The target is a bacterial protein containing a dinitrogenase iron-molybdenum cofactor biosynthesis domain. The site in question consists mostly of strands and loops, and the binder is a 113-residue nanobody.

Target sequence: MKIAVATTDKITVNEHFGRTENFSIFVITSDGPVKVEEVGVEPLSTGNKNHPFDKERFQSIAEALKGCERVYVTKIGERPAAELKKIGIEPVVSQGEISSIGPEI

Starting nanobody: EVQLVESGGGVVQPGGSLRLSCVASRIPFSKTAMAWYRQTPGNQRDWLATIISDGTTYYADSVKGRFTVSRDNAKNTVYLQMNSLRPEDTALYYCRDSKDNYWGQGTLVTVSS

Folding the sequences together gives this model.
Amino acid sequence: MKIAVATTDKITVNEHFGRTENFSIFVITSDGPVKVEEVGVEPLSTGNKNHPFDKERFQSIAEALKGCERVYVTKIGERPAAELKKIGIEPVVSQGEISSIGPEI
Amino acid sequence: EVQLVESGGGVVQPGGSLRLSCVASRIPFSKTAMAWYRQTPGNQRDWLATIISDGTTYYADSVKGRFTVSRDNAKNTVYLQMNSLRPEDTALYYCRDSKDNYWGQGTLVTVSS
């Protein structure tokens, strides 16, 4: 099982889906989550609350997350969450340690 | 307290090889996944390779085929064999365990003609 995590400290889930510039990619193993990839993204949000949903930025993020079953973030908007679900990626809201992530939600 | 000590860095010409070592202490090493990262000035640390307790390995695309991670559980040591080195491999190289937030001090690799 492959998952993506929005993290800047590489220890906790600590970034908002729309603001993160990076995703760390893990595989869930018997040793726990194991880092297997790092992907950079342009943030979905520009900081302008009135900006419409940016389909091109979302598509770029979705390609970077290809093959992930879940994405762990501290927060995510309803539209991006719905779009992730359409492509088979479950958004999981968390603020916990990455090492605690297991095969079940 | 966990300690991670990297060694084996140095200056090498392009196309050359180096073998890095990382000795870990005060962790259950034989049951712990280990990883290698590198960092250039002004940039975040880049993940390179992971080896899990059963010997399974994962590599970043930038190093796949050139770098090999291995472990010796009797010596609590993880290795990075670096072949076909390029100038862009110049960096400070770190090891890390997969569960803790400890980093070693790093070992410098310089690839220069």
């Amino acid at each position: 099982m492959k998952i993506a995590v929005a993290t800047t400290d590489k220890i906790t889930v600590n970034e908002h889906f729309g603001r993160t510039e990076n995703f760390s990619i893990f595989v869930i193993t018997s040793d726990g989550p194991v880092k297997v990839e790092e992907v950079g993204v342009e943030p979905l949000s520009t900081g302008n609350k009135n900006h419409p949903f940016d389909k091109e930025r979302f598509q770029s993020i979705a390609e970077a997350l290809k093959g992930c079953e879940r994405v762990y973030v501290t927060k995510i908007g309803e539209r991006p969450a719905a779009e992730l679900k359409k492509i088979g990626i479950e958004p999981v809201v968390s603020q916990g340690e990455i090492s605690s992530i297991g095969p079940e939600i | 307290e966990v300690q991670l000590v990297e060694s084996g860095g140095g200056v090498v010409q392009p196309g050359g090889s180096l073998r890095l070592s990382c000795v870990a202490s005060r962790i259950p090493f034989s049951k712990t996944a280990m990883a290698w990262y590198r960092q250039t000035p002004g940039n975040q640390r880049d993940w390179l390779a992971t080896i899990i307790s059963d010997g399974t390995t994962y590599y970043a695309d930038s190093v796949k085929g050139r770098f090999t991670v291995s472990r010796d559980n009797a010596k609590n040591t993880v290795y990075l064999q670096m072949n076909s080195l390029r100038p862009e491999d110049t960096a400070l190289y770190y090891c890390r365990d997969s569960k803790d937030n400890y980093w070693g001090q790093g070992t410098l690799v310089t690839v220069s003609s």

On the target, the site takes in the loop from T7 to I11, much of the stretch from T29 to E38, and N22, E97 and S99. Residues are numbered sequentially along each chain, not by an antibody scheme. Every structure here is computed, and every outcome comes from comparing predicted interfaces rather than from measurement. Each round mutates the best nanobody so far, called the parent sequence.

Q: Is predicted binding to the target lower or higher after N101→K?

A: Higher. The starting nanobody has no reliable placement on the target. With lysine at this CDR3 position, it settles into one and forms a salt bridge with the target's E97. A long, positively charged side chain probably supplies an anchor that the short, neutral asparagine cannot. K101 is carried forward.

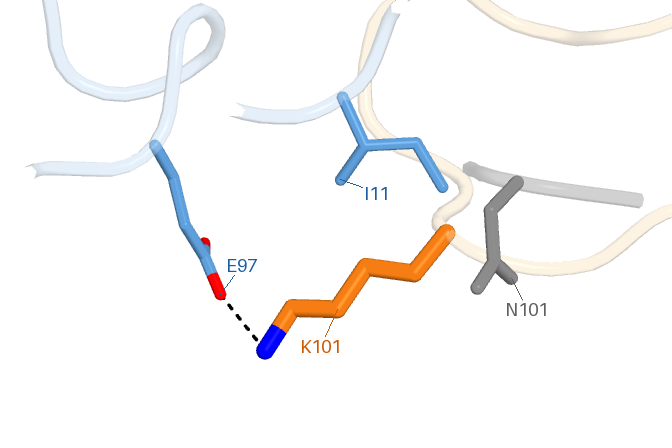
N101→K near the target's I11 and E97, with the old side chain in gray, the new one in orange and target residues in blue. Dashes in these pictures mark polar contacts in a single prediction; a bond that most other predictions lack is treated as absent in the text.

Q: Is the R96→L variant predicted to be a stronger or weaker binder than the parent sequence?

A: Weaker. R96, in CDR3, hydrogen-bonds to the backbone of the target's K10. Leucine's side chain cannot make that bond, and the variant's position becomes uncertain, suggesting that this parent relies on the link. R96 stays.

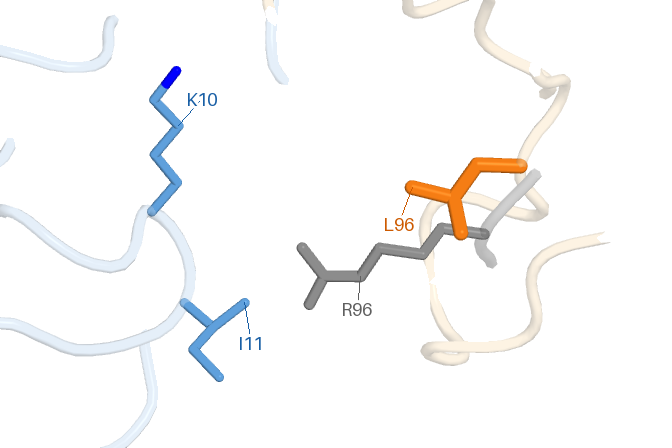
R96→L beside the target's K10 and I11.

Q: Does K31→P weaken predicted binding?

A: No, it looks about the same. Lysine and proline at this CDR1 position both only graze the target's D31. Elsewhere, the binder's A33 loses its backbone hydrogen bond and packing with that aspartate, and its R96 loses the bond to the target's K10. The contacts do not explain why these losses cost so little. The parent sequence keeps K31.

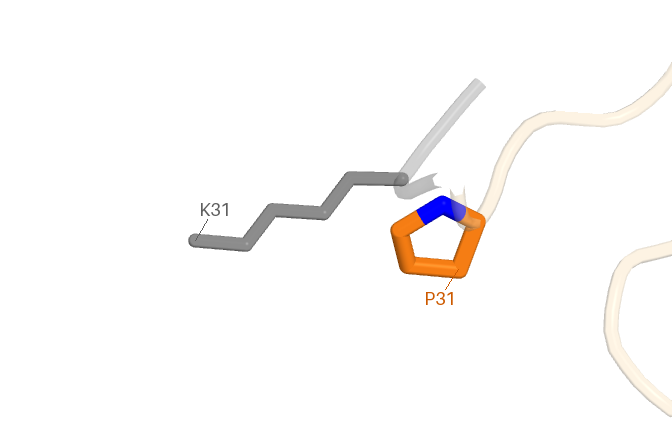
K31→P, with no target residue near enough to be drawn.

Q: Is modelled binding lower or higher after T32→N?

A: Lower. T32, in CDR1, only brushes the target's D31, yet the asparagine variant has no dependable docking position. So faint a contact hardly explains the result, though threonine's branched side chain may help shape the loop. The mutation is dropped.

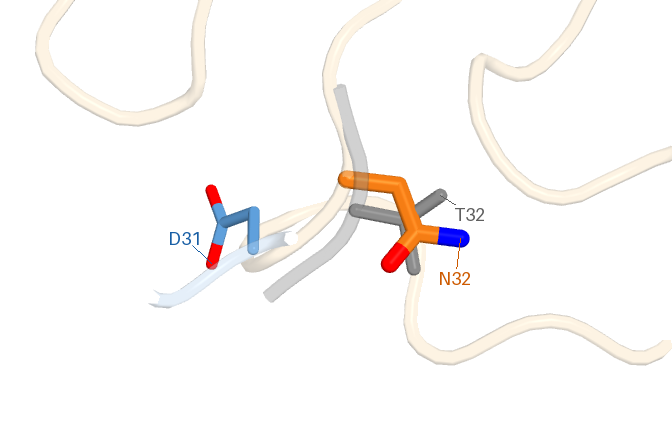
T32→N next to the target's D31.

Q: Is the P28→I + F29→S + K31→I + S98→A variant expected to bind more strongly or more weakly than the parent sequence?

A: More weakly. In CDR1, P28 and F29 have no consistent contact with the target, and K31 has very little. In CDR3, S98 hydrogen-bonds to the backbone of the target's D31. The variant cannot be placed reliably, perhaps because alanine lacks serine's hydroxyl, or because replacing a proline and an aromatic residue reshapes CDR1. None of the four is kept.

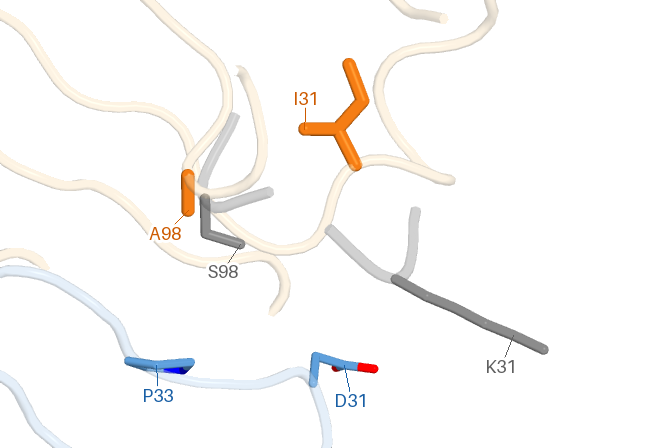
S98→A and K31→I with the target's D31 and P33.

Q: Does S53→T weaken computed binding?

A: Yes, it does. S53, in CDR2, hydrogen-bonds to the target's D31 through both its backbone and its side chain. Threonine retains a hydroxyl, but the complex is no longer well defined, so its extra methyl group may crowd a close polar contact. S53 remains.

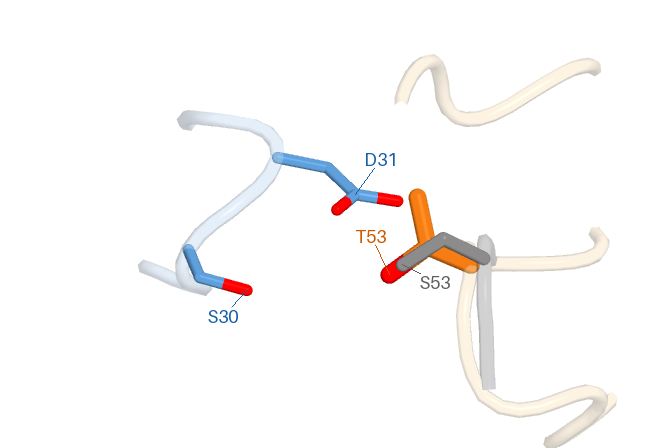
S53→T, with the variant laid onto the parent's pose, near the target's S30 and D31.

Q: Is predicted binding lower or higher after A33→P + S53→Q + Y58→N + S98→F?

A: Much lower. In the parent, A33 of CDR1 rests against the target's D31 and V34 and makes a backbone hydrogen bond to that aspartate. The binder's S53 and S98 also bond to it, while Y58 of CDR2 lies against the target's V36. The variant finds no convincing fit. Proline lacks a backbone NH, both serines give way to larger groups, and an aromatic ring disappears. Any of these could contribute, and all are discarded.

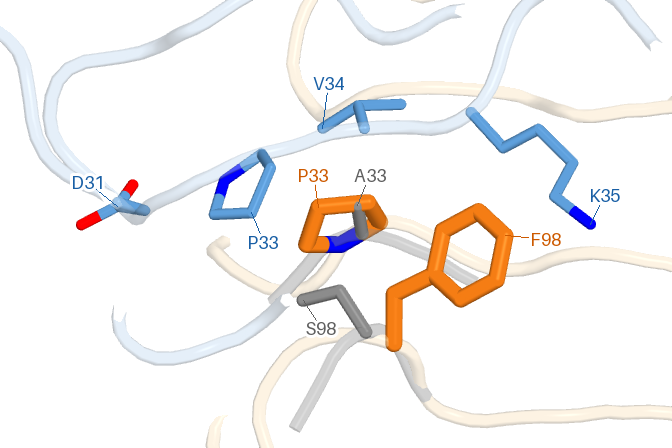
S98→F and A33→P with the target's D31, P33, V34 and K35.

Q: Is the K31→T + A33→E + I52→G + S98→D variant a stronger or weaker predicted binder than the parent sequence?

A: Far weaker. The binder's K31, A33 and S98 all lie by the target's D31, so the two new carboxylates may be repelled by its negative charge. Glycine also removes the CDR2 side chain that covers the target's V34. The variant has no trustworthy placement, and the possible causes cannot be separated. The parent sequence stands.

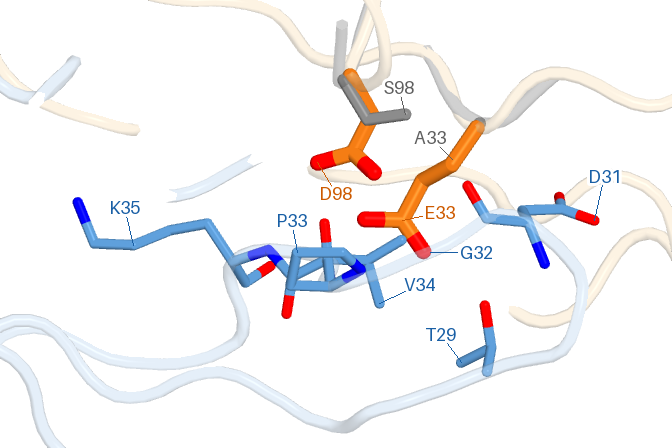
A33→E and S98→D, with the variant laid onto the parent's pose, near the target's T29 and D31 to K35.

Q: Does T32→F + Y58→W + R96→L + D100→N weaken predicted binding?

A: No, it strengthens it greatly. In CDR2, W58 spans the target's V34 and V36, where tyrosine reaches only V36, and the broader ring plausibly suits this hydrophobic patch. In CDR3, L96 gives up arginine's hydrogen bond for a light touch on the target's K10, and N100 gains a faint contact with the target's I11. F32 of CDR1 makes no lasting contact.

Elsewhere, the binder's A33 loses its hold on the target's D31, but the framework engages: Q44 hydrogen-bonds to the target's K10, while W103 leans on that lysine and bonds to the backbone of the target's D9. No single mutation can take the credit. R96→L, unfavorable alone, is at least tolerated in this company. All four are carried forward.

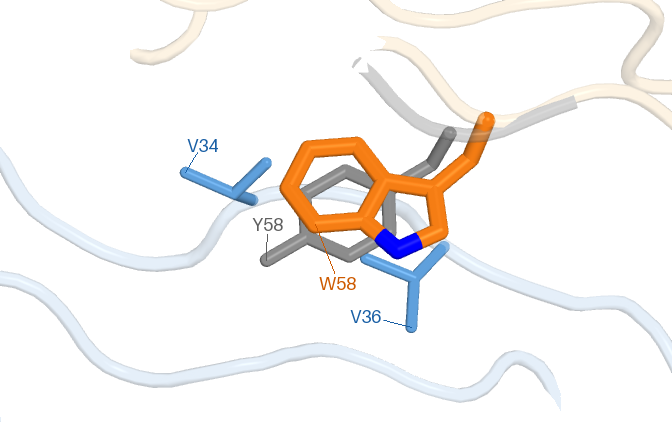
Y58→W beside the target's V34 and V36.

Q: Is computed binding lower or higher after A33→I?

A: Much higher. In the current parent, this CDR1 alanine meets only the target's V34. Isoleucine keeps that contact and extends to the target's D31 and G32. The larger hydrophobic side chain probably fills space where the target's loop runs into its strand. I33 joins the parent sequence.

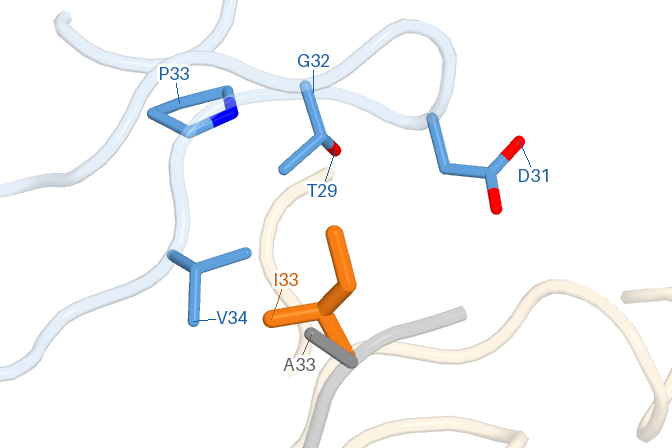
A33→I with the target's T29, D31, G32, P33 and V34.

Q: Is the I33→L variant predicted to be a stronger or weaker binder than the parent sequence?

A: Far weaker. Leucine still sits against the target's D31 and V34 but misses G32. The binder's Q44 also loses a hydrogen bond to the target's N22, although its K99 gains one to the backbone of the target's D31. Leucine and isoleucine are the same size and differ in where they branch, so shape appears to matter here. I33 stays.

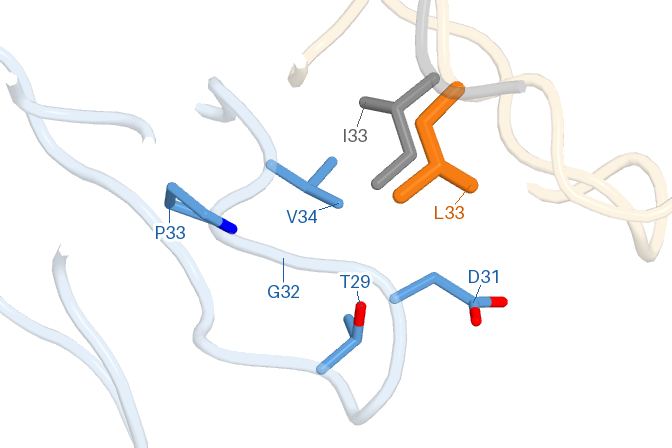
I33→L with the target's T29, D31, G32, P33 and V34.

Q: Does K31→I + I33→E + W58→Y + L96→R weaken modelled binding?

A: Yes, severely. Charged side chains replace the binder's I33, which nestles beside the target's acidic D31, and its L96, which now rests on the target's I11. The ring over the target's valines also shrinks, while position 31 has little contact to lose. No reliable complex emerges. Y58 and R96 both occur in earlier docked parents, making glutamate a likely suspect, but this round does not isolate it. Nothing is kept.

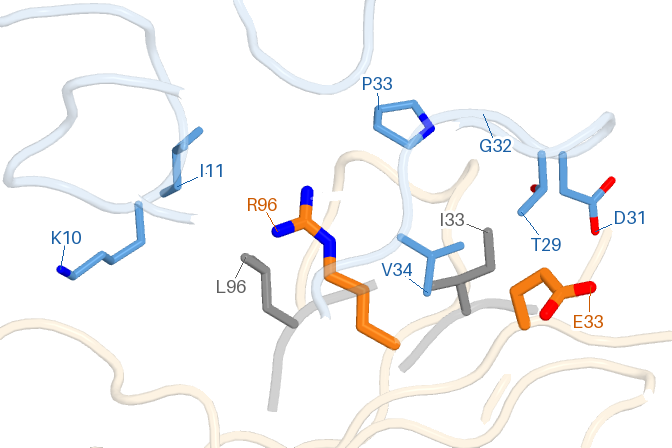
I33→E and L96→R with the target's K10, I11, T29 and D31 to V34.

Q: Is predicted binding lower or higher after I52→L + L96→I + S98→K + N100→L?

A: Much lower. The parent's I52 and L96 lie against the target's V34 and I11 respectively. Its S98 skims the target's D31, P33 and S99, and its N100 skims the target's I11. The variant's placement is uncertain. Altered branching may spoil the two hydrophobic contacts, or lysine may be too long for the space at position 98. The parent sequence is unchanged.

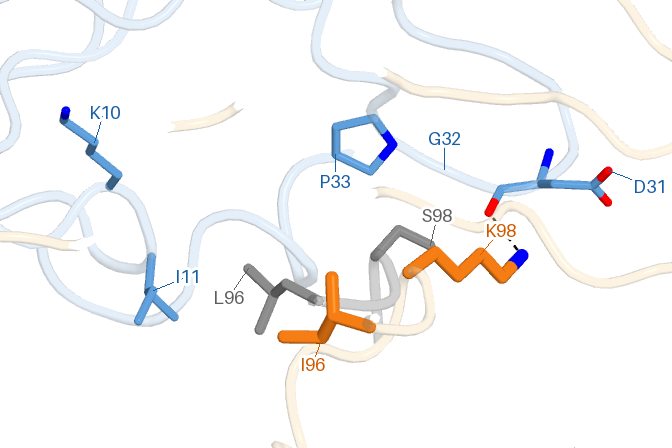
S98→K and L96→I with the target's K10, I11, D31, G32 and P33.

Q: Is the K31→I + I33→A + W58→Y + K101→A variant expected to be a stronger or weaker binder than the parent sequence?

A: Weaker. It still docks, but A33 no longer reaches the target's D31 and G32, Y58 misses the target's V34, and A101 touches the target's E97 without a salt bridge. The binder's I31 is as peripheral as the lysine it replaces. In the framework, Q44 loses its bond to the target's N22 and W103 its packing against the target's K10, while S98 of CDR3 regains a bond to the backbone of the target's D31. The losses apparently outweigh that gain, and the set is dropped.

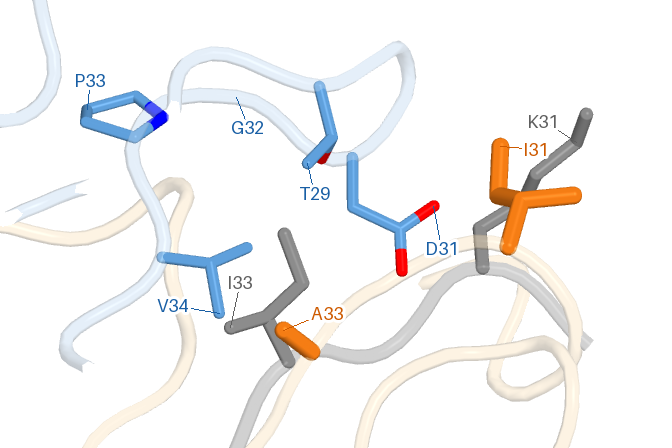
I33→A and K31→I with the target's T29 and D31 to V34.

Q: Does I33→N weaken predicted binding?

A: Yes, greatly. Asparagine keeps contact with the target's V34 but not with D31 or G32, and the binder's Q44 again loses its bond to the target's N22. A polar amide seems a poor substitute for a closely fitting hydrocarbon. I33 is retained.

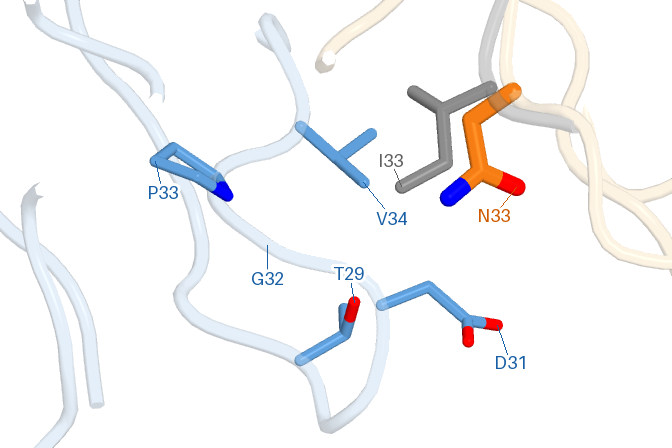
I33→N with the target's T29, D31, G32, P33 and V34.

Q: Is modelled binding lower or higher after L96→I + N100→L + K101→R + Y102→H?

A: Lower. All four mutations are in CDR3. R101 preserves the packing and salt bridge with the target's E97, and H102 grazes the target's I11 just as tyrosine does. However, I96 only brushes that isoleucine, and L100 loses touch with it. Looser packing there may explain the decline, despite a new hydrogen bond from the framework's Y37 to the target's K35. These mutations are not adopted.

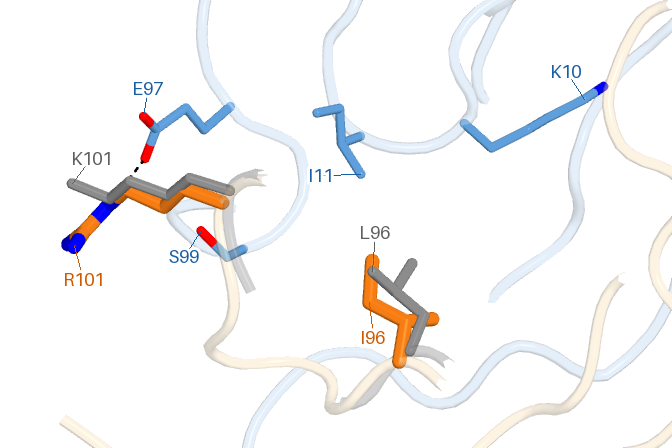
K101→R and L96→I with the target's K10, I11, E97 and S99.

The best design overall carries T32→F + A33→I + Y58→W + R96→L + D100→N + N101→K. It is predicted to bind far better than the starting nanobody, and its interface is modelled with confidence.

Final nanobody: EVQLVESGGGVVQPGGSLRLSCVASRIPFSKFIMAWYRQTPGNQRDWLATIISDGTTWYADSVKGRFTVSRDNAKNTVYLQMNSLRPEDTALYYCLDSKNKYWGQGTLVTVSS

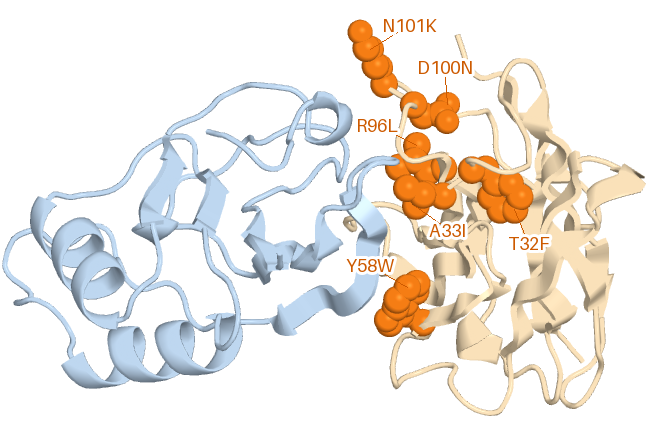
The whole final complex, with the target in pale blue, the binder in pale orange and the side chains that differ from the start as orange spheres.

The predictions favor a binder that covers the target's V34 and V36 with well-fitted hydrophobic side chains. The clearest preference is isoleucine at binder position 33, where alanine, leucine and asparagine each fare far worse. The binder's I52 and W58 extend this cover, its W47 lies along the target's K35 to E37, and its T50 hydrogen-bonds to the backbone of the target's K35.

A second patch engages the target's T8 to I11 through the binder's L96 and its framework residues Y37, Q44 and W103, combining nonpolar packing with hydrogen bonds. Leucine at 96 appears in an improved design only alongside other mutations. At binder position 101, the predictions favor a positive charge to pair with the target's E97, with lysine the best supported.

They also favor keeping serine at binder position 53 and, less certainly, serine at 98 and isoleucine at 52, which are changed only in combinations. They argue against acidic side chains near the target's D31, and against assuming that a conservative swap, such as isoleucine to leucine or serine to threonine, is harmless.